Researcher: The surface this nanobody covers is a mostly helical patch of DarP, the dual-action ribosomal maturation protein of Gammaproteobacteria.

The target sequence is: MTKSYYLLPDDENYVSKAELKKEEKELQAFAEQLVNLGKSQKKQLSASDELQAAFLLADKISKKPDALRRHMQFITKQLKDEDLDKLRAEYDRIMSPNLVSDKAMKKLEKLREKLLKNGDEAINEIVALHPTIERQKMRQLVRQAKKEVEKEQPGKNYKELFQYLKTETAS

The starting nanobody is: QVQLQESGGGLVQAGGSLRLSCAVSGIIFSEYYMYWYRQAPGKQRELVAIIDQDGVAVYADSAKGRFTISRDNTKNTVYLQMDNLKPEDTAVYYCNAFNLEGEYWGQGTQVTVSS

Computed backbone of the complex, before any changes:
């Protein structure tokens, strides 16, 4: 049977079929995103018991390419029975690394401001906690960055102090 | 026509074992995922186990370590071996065949576990 034997319904079906193909591709892409989440991340999802079991099966067959390809089509079909808007929102929340990165960056910014305000006292504290920090290099960066801030022209040393902190306190 | 026929249910004492079977006809059995579900009175139907076309199985938490799903593609039959049965396992057990082309249910078999 050919696809072209229903001309008038084919115009409506053609647009409807094109939209269904696009939706199916988007669902397949989302299924792949979900399956590629880590085990603990998948547990955060408000997925049905069936979908959670399907994720576990995908992990068990991950080294069987043909079985996995078939199973991804199956997961895509099962997603149609889930609350996709809720799952999408949960996925986006899980995959929002900028919030964690922003907290780390704000912590480093606060540490830089403490060094600029408290000078040698704050330098002694941070060197005690992070032995890879060279005291004289830190003092020079703080002194130069303080001069830049006092001129209302934070520049190279103000930025380099931040990068030095980022490098030597990462752990 | 597609038929799924469960058997092997019945009354058993706590700590006992049962083996459920589901004979399937009217489909290409080897192309289907096979499931066991159960439904206790007044409760929603719940997943017990899945087995894929190649025999890879996944279990619900309530079934892990006690139940074993298996399939024999030469006999078109899926099995559920249930060991160390508990009164809370009392339910109607259903087999289900599922793939991209269709989903089919059996009529169910009663399992009753007495204390």
């Amino acid at each position: 049977m050919t696809k072209s034997y229903y001309l008038l319904p084919d115009d409506e079906n053609y647009v409807s079929k094109a939209e269904l193909k696009k939706e199916e591709k988007e669902l397949q892409a989302f299924a792949e995103q979900l399956v590629n989440l880590g085990k603990s991340q998948k547990k955060q999802l408000s997925a049905s018991d069936e979908l959670q079991a399907a994720f576990l099966l995908a992990d068990k067959i991950s080294k069987k390419p043909d079985a996995l390809r078939r199973h991804m089509q199956f997961i895509t079909k099962q997603l149609k029975d889930e609350d996709l808007d809720k799952l999408r929102a949960e996925y986006d929340r899980i995959m929002s690394p900028n919030l964690v990165s922003d907290k780390a960056m704000k912590k480093l910014e606060k540490l830089r401001e403490k060094l600029l305000k408290n000078g040698d006292e704050a330098i002694n504290e941070i060197v005690a906690l992070h032995p890879t920090i060279e005291r004289q290099k830190m003092r020079q960066l703080v002194r130069q960055a303080k001069k830049e801030v006092e001129k209302e022209q934070p520049g190279k040393n103000y930025k380099e102090l931040f990068q030095y902190l980022k490098t030597e306190t990462a752990s | 026509q597609v038929q799924l026929q469960e058997s092997g249910g019945g009354l058993v004492q706590a700590g006992g074992s049962l083996r459920l079977s589901c004979a399937v006809s009217g489909i290409i059995f080897s192309e289907y995922y096979m499931y066991w579900y159960r439904q206790a009175p007044g409760k929603q139907r719940e997943l017990v186990a899945i087995i894929d076309q190649d025999g890879v199985a996944v279990y619900a938490d309530s079934a892990k370590g006690r139940f074993t799903i298996s399939r024999d593609n030469t006999k078109n039959t899926v099995y559920l071996q249930m060991d160390n049965l508990k009164p809370e396992d009392t339910a109607v057990y259903y087999c289900n065949a599922f793939n991209l082309e269709g989903e089919y249910w059996g009529q169910g078999t009663q399992v009753t576990v007495s204390s």

How do they meet?

Modeller: The structures are computed, and every effect comes from comparing predicted interfaces rather than from measurement. Numbering runs sequentially along each chain, without an antibody scheme. The target offers hydrophobic L57 and F74, along with E50, K60, R70, H71 and K77. CDR1 lies against L57, H71 and F74, CDR2 covers residues from A53 to I61 and reaches R70, and CDR3 meets Q73, F74 and K77.

Researcher: What does the CDR2 swap A57L do?

Modeller: Predicted affinity falls sharply. The alanine's backbone hydrogen-bonds to target K60, but the leucine variant cannot be placed reliably. Crowding by the larger side chain is only a guess.

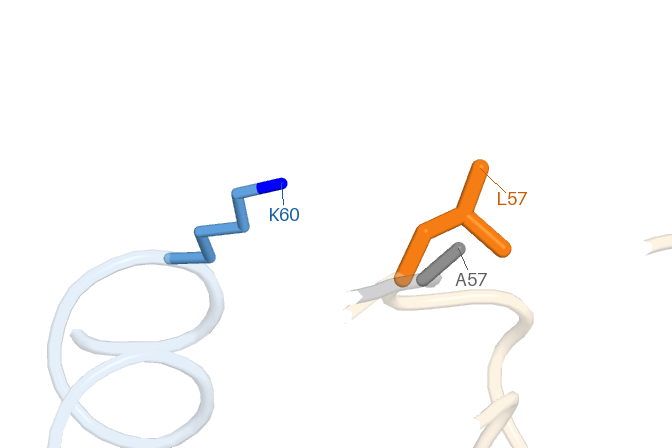
A57L laid onto the earlier pose near target K60, with the old side chain gray, the new one orange and target residues blue. Each close-up shows one of several predicted models, with close polar atoms joined by dashes; a bond that most other predictions lack is treated as absent in the text.

Researcher: And E103R, in CDR3?

Modeller: Predicted binding is much stronger, and this becomes the current lead. The glutamate has no lasting contact, whereas arginine forms a salt bridge with target E50. Reversing the charge probably gives that acid a partner long enough to reach it.

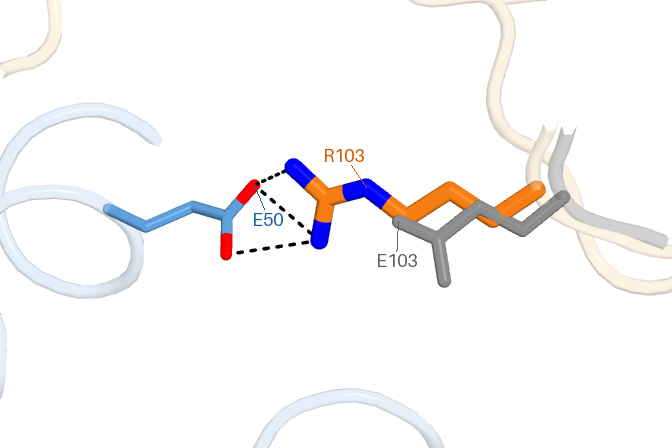
E103R with target E50.

Researcher: What about adding F98D, also in CDR3?

Modeller: Predicted affinity rises, so the current lead now carries F98D/E103R. Phenylalanine rests against target F74 and K77; aspartate still touches F74 and forms a salt bridge with K77. Binder Y35 gains a hydrogen bond to target Q78, and the backbone of binder N99 bonds to K77, while binder I50 eases off target A53. The new polar links may outweigh the lost ring.

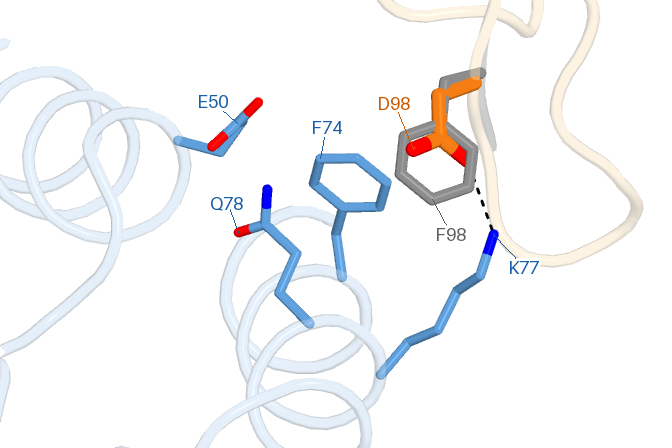
F98D with target E50, F74, K77 and Q78.

Researcher: How does I50M in CDR2 compare?

Modeller: Predicted affinity is essentially unchanged, and the swap is not kept. Isoleucine only grazes target A53 and L57. Methionine settles against L57, but binder V58 loses contact with target K60, perhaps an even trade.

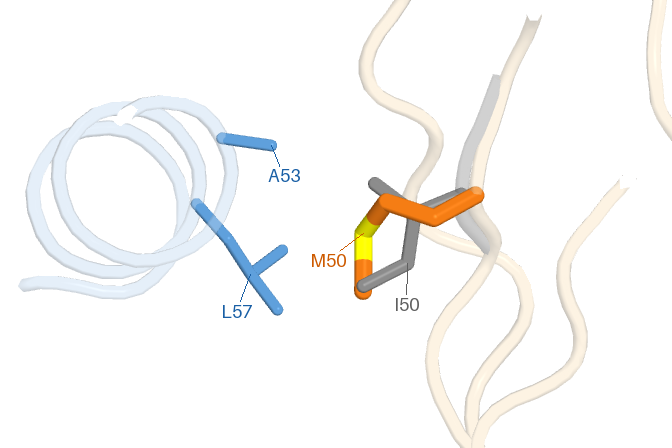
I50M with target A53 and L57.

Researcher: What if the new aspartate becomes serine, D98S?

Modeller: The predicted effect is neutral, so aspartate stays. Serine still touches target F74, but the K77 salt bridge disappears, as does the bond from binder Y35 to target Q78. Neither therefore seems essential. Replacing phenylalanine with something small and polar may explain the earlier gain better than charge does.

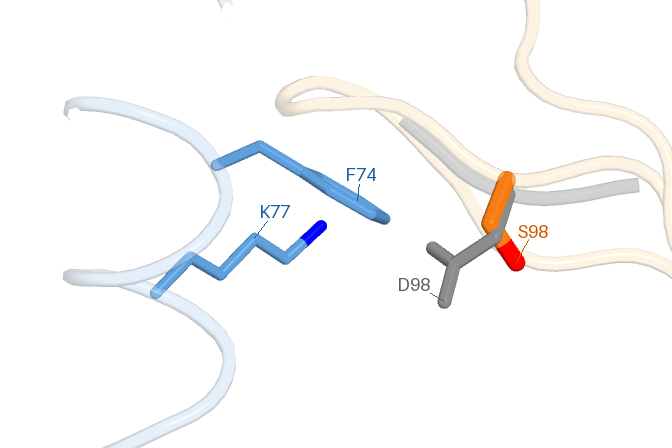
D98S with target F74 and K77.

Researcher: In CDR1, how does Y33H fare?

Modeller: It is strongly disfavored by the calculation. Tyrosine lies against target L57, H71 and F74 and hydrogen-bonds to H71. Histidine keeps that bond and the F74 contact but loses the other packing, and binder Q53 lets go of target R70. The smaller ring apparently fills the site poorly, and contacts gained elsewhere do not compensate.

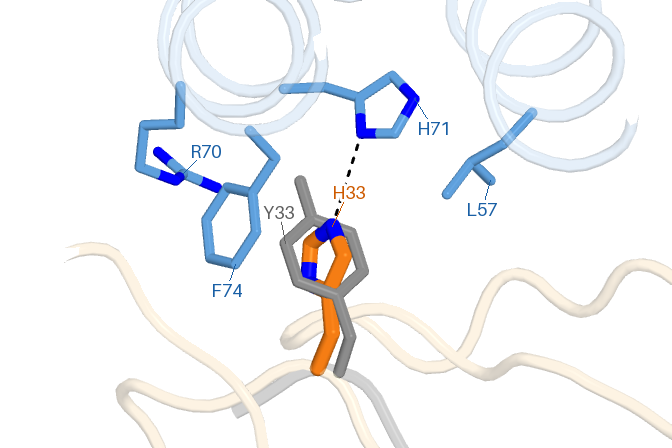
Y33H with target L57, R70, H71 and F74.

Researcher: And Y35T, in the same loop?

Modeller: Predicted binding holds about level, and the current lead stands. Threonine gives up the tyrosine's contact with target F74 and hydrogen bond to Q78. Binder L47 meanwhile comes against target E50 and A53, which may offset the loss.

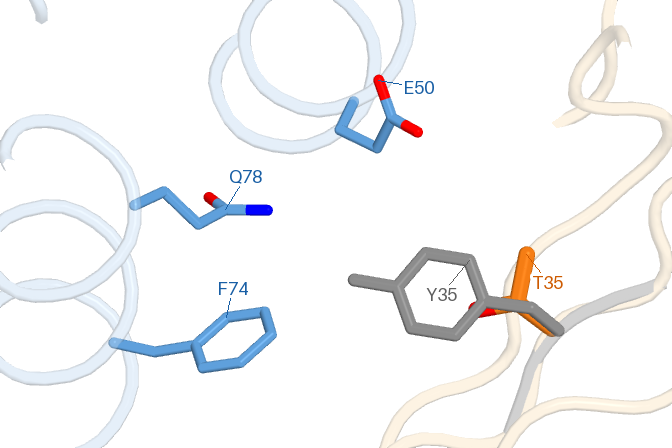
Y35T with target E50, F74 and Q78.

Researcher: What happens with L100D in CDR3?

Modeller: It is expected to reduce affinity. Leucine leans on target Q73 and K77, while aspartate merely brushes them and F74. No salt bridge forms despite the nearby lysine, suggesting that this position suits nonpolar contact with the carbon portions of those side chains.

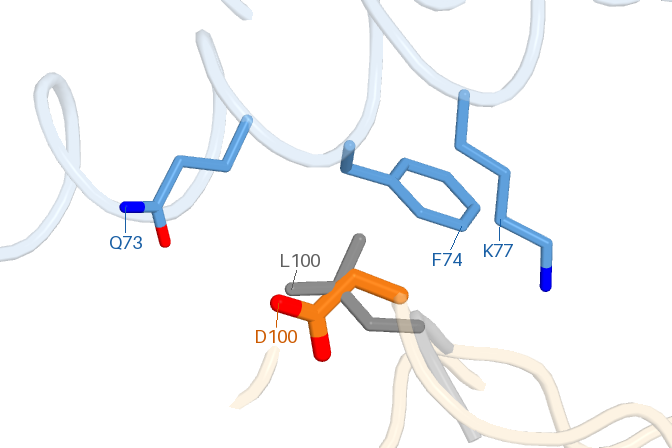
L100D with target Q73, F74 and K77.

Researcher: What does a larger ring do in CDR1, with Y33W?

Modeller: Predicted binding is far weaker. No dependable arrangement of the complex emerges, so the new contacts are unknown. Tryptophan may be too bulky for the space tyrosine occupies among target L57, H71 and F74.

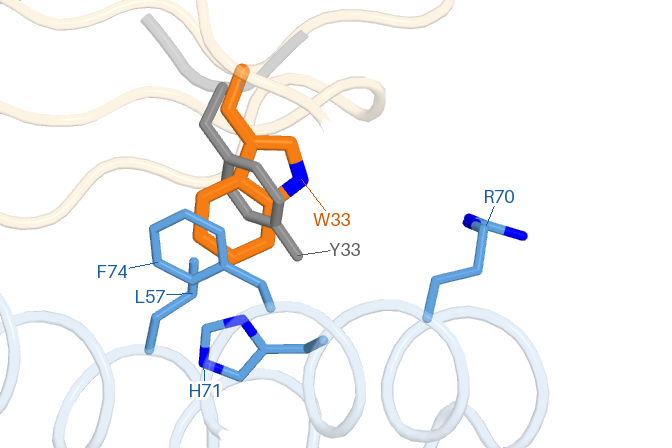
Y33W with target L57, R70, H71 and F74.

Researcher: How about V56A in CDR2?

Modeller: Predicted affinity hardly moves, and valine stays. It contacts target L57, K60 and I61, whereas alanine only skims L57 and I61. That packing seems to contribute little, despite appearances.

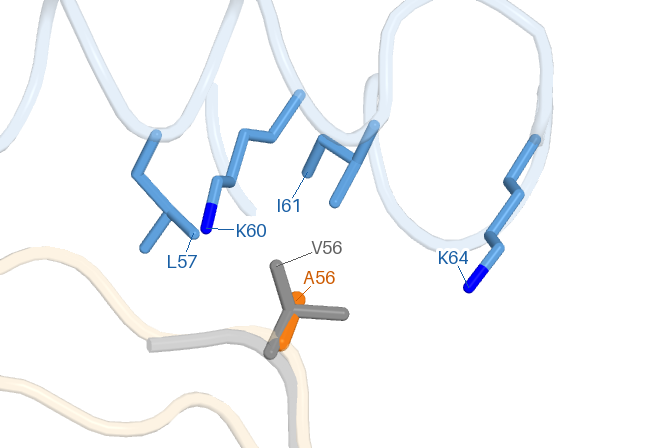
V56A with target L57, K60, I61 and K64.

Researcher: And Q53I, in that loop too?

Modeller: The predicted effect is negative. Glutamine both touches target R70 and hydrogen-bonds to it. Isoleucine keeps the contact, but its side chain cannot accept a hydrogen bond, so the arginine appears to prefer a polar partner.

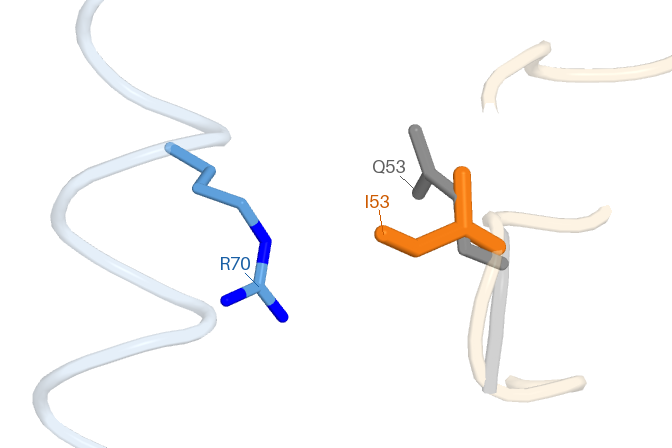
Q53I with target R70.

Researcher: What comes of D52E, next door?

Modeller: Predicted affinity falls steeply. Aspartate sits against target L57, and the glutamate variant has no trustworthy placement. Since the charge is the same, the extra length is the likely problem, though no contacts are available to confirm it.

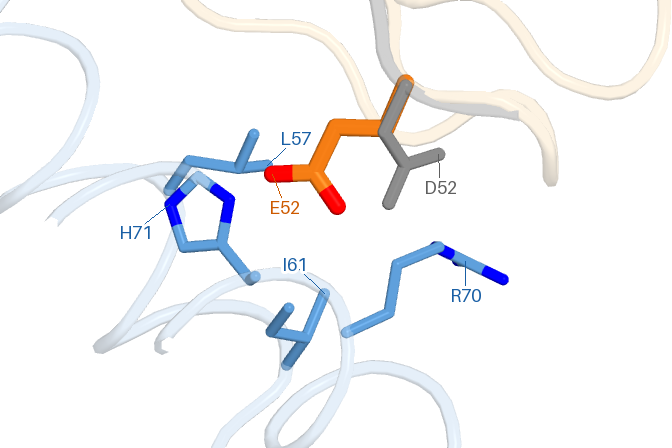
D52E laid onto the earlier pose, with target L57, I61, R70 and H71.

Researcher: Y33F removes just the hydroxyl from that CDR1 tyrosine. What follows?

Modeller: It is expected to reduce affinity greatly. Phenylalanine still meets target L57 and H71, but loses the H71 hydrogen bond and the F74 contact. Binder Q53 also parts from target R70, and binder Y35 loses its bond to Q78. The hydroxyl may help seat both the ring and its neighbours.

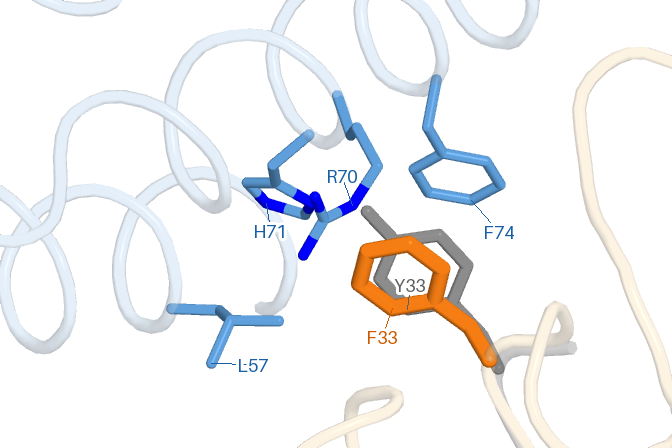
Y33F with target L57, R70, H71 and F74.

Researcher: What does the trial of D54F in CDR2 show?

Modeller: Predicted binding is weaker. Aspartate forms a salt bridge with target R70, which phenylalanine scarcely reaches, and binder Q53 loses its hold on R70 as well. The acid plausibly keeps the arginine positioned for both binder residues.

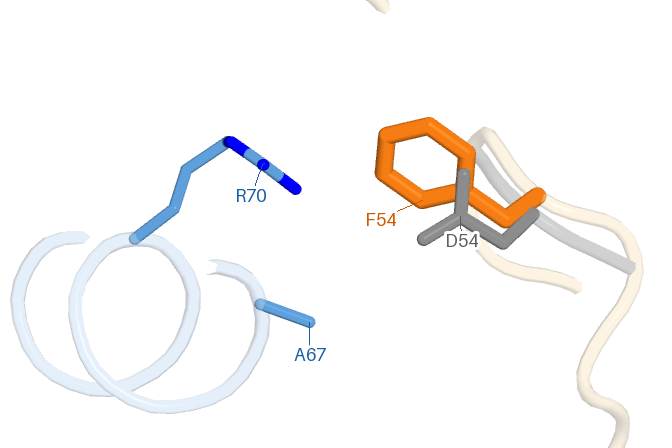
D54F with target A67 and R70.

Researcher: And G102L, in CDR3?

Modeller: The predicted effect is strongly negative. Glycine lightly touches target K77, and leucine finds no stable partner. Binder L100 gains contact with target F74, while binder Y35 loses its bond to Q78. These shifts don't explain so large a drop; the loop may need glycine's backbone freedom.

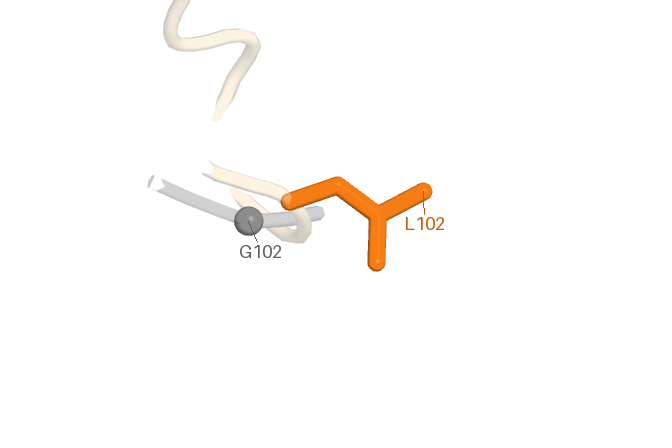
G102L, with no target residue near enough to draw.

Researcher: How does Y33N, an amide in CDR1, turn out?

Modeller: Predicted affinity falls a long way. Asparagine keeps none of tyrosine's contacts with target L57, H71 and F74. Binder L100 also comes off target K77, and binder Y35 loses its Q78 bond. A short polar group evidently cannot stand in for the ring and hydroxyl.

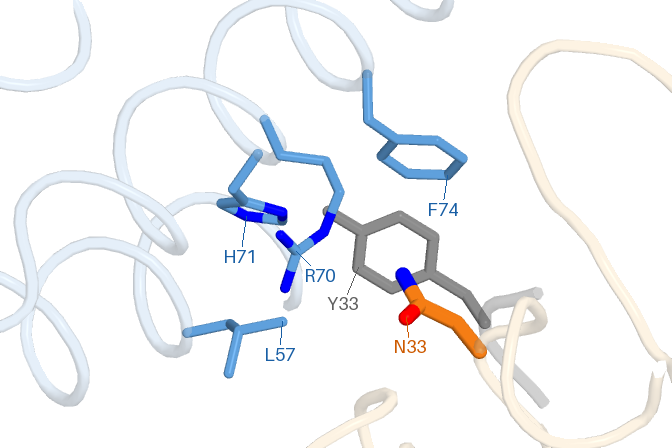
Y33N with target L57, R70, H71 and F74.

Researcher: What about D52N in CDR2?

Modeller: The calculation shows no real preference, so aspartate remains. Asparagine rests against target L57 just as aspartate does. Taken with D52E, this suggests that size matters more than charge here.

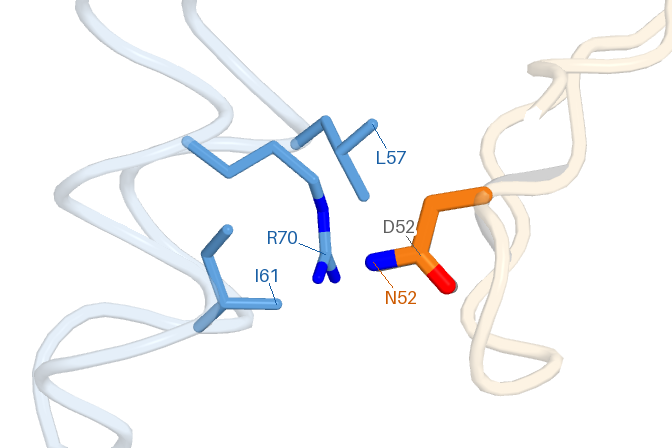
D52N with target L57, I61 and R70.

Researcher: And G102Y, in CDR3?

Modeller: It is disfavored by the calculation. Like glycine, tyrosine makes only glancing contact with target K77, and binder L100 loses its packing on that lysine. As with leucine, a large side chain may disturb the loop while adding little of its own.

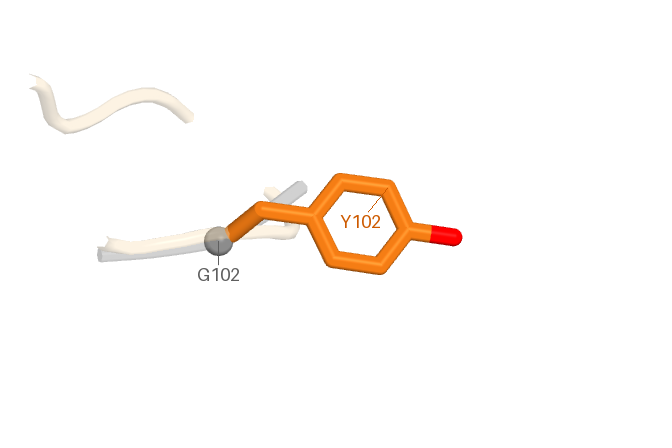
G102Y, with no target residue close enough to show.

Researcher: Which design is best overall?

Modeller: The one carrying F98D/E103R, with much stronger predicted binding than the start and a confidently modelled interface.

Its sequence is: QVQLQESGGGLVQAGGSLRLSCAVSGIIFSEYYMYWYRQAPGKQRELVAIIDQDGVAVYADSAKGRFTISRDNTKNTVYLQMDNLKPEDTAVYYCNADNLEGRYWGQGTQVTVSS

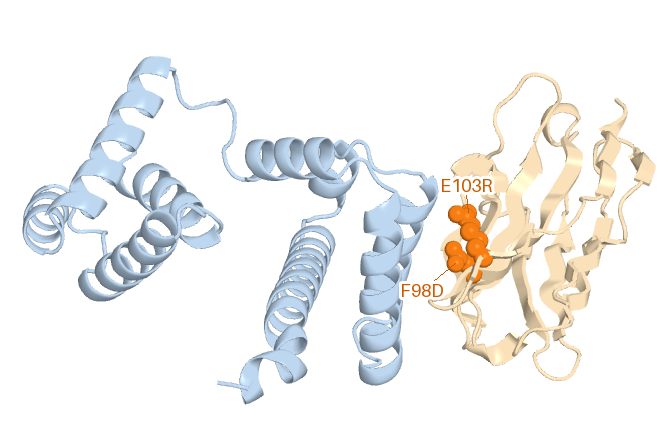
The whole final complex, with the target pale blue, the binder pale orange and the side chains changed by F98D/E103R as orange spheres.

Researcher: So what does this target want from a binder?

Modeller: The predictions favor tyrosine at binder position 33, combining a ring against target L57, H71 and F74 with a hydrogen bond to H71. Around it, they favor partners for the target's charges: arginine at 103 for E50, and glutamine at 53 with aspartate at 54 for R70. Near target K77, they prefer a small polar residue at 98, either aspartate or serine, and nonpolar leucine at 100.

Binder positions 35, 50 and 56 tolerate the swaps tried. The calculations argue against replacing Y33, giving target R70 hydrophobic partners, or putting an acid at 100. They also discourage added bulk where the binder is compact, favoring aspartate or asparagine at 52, alanine at 57 and glycine at 102.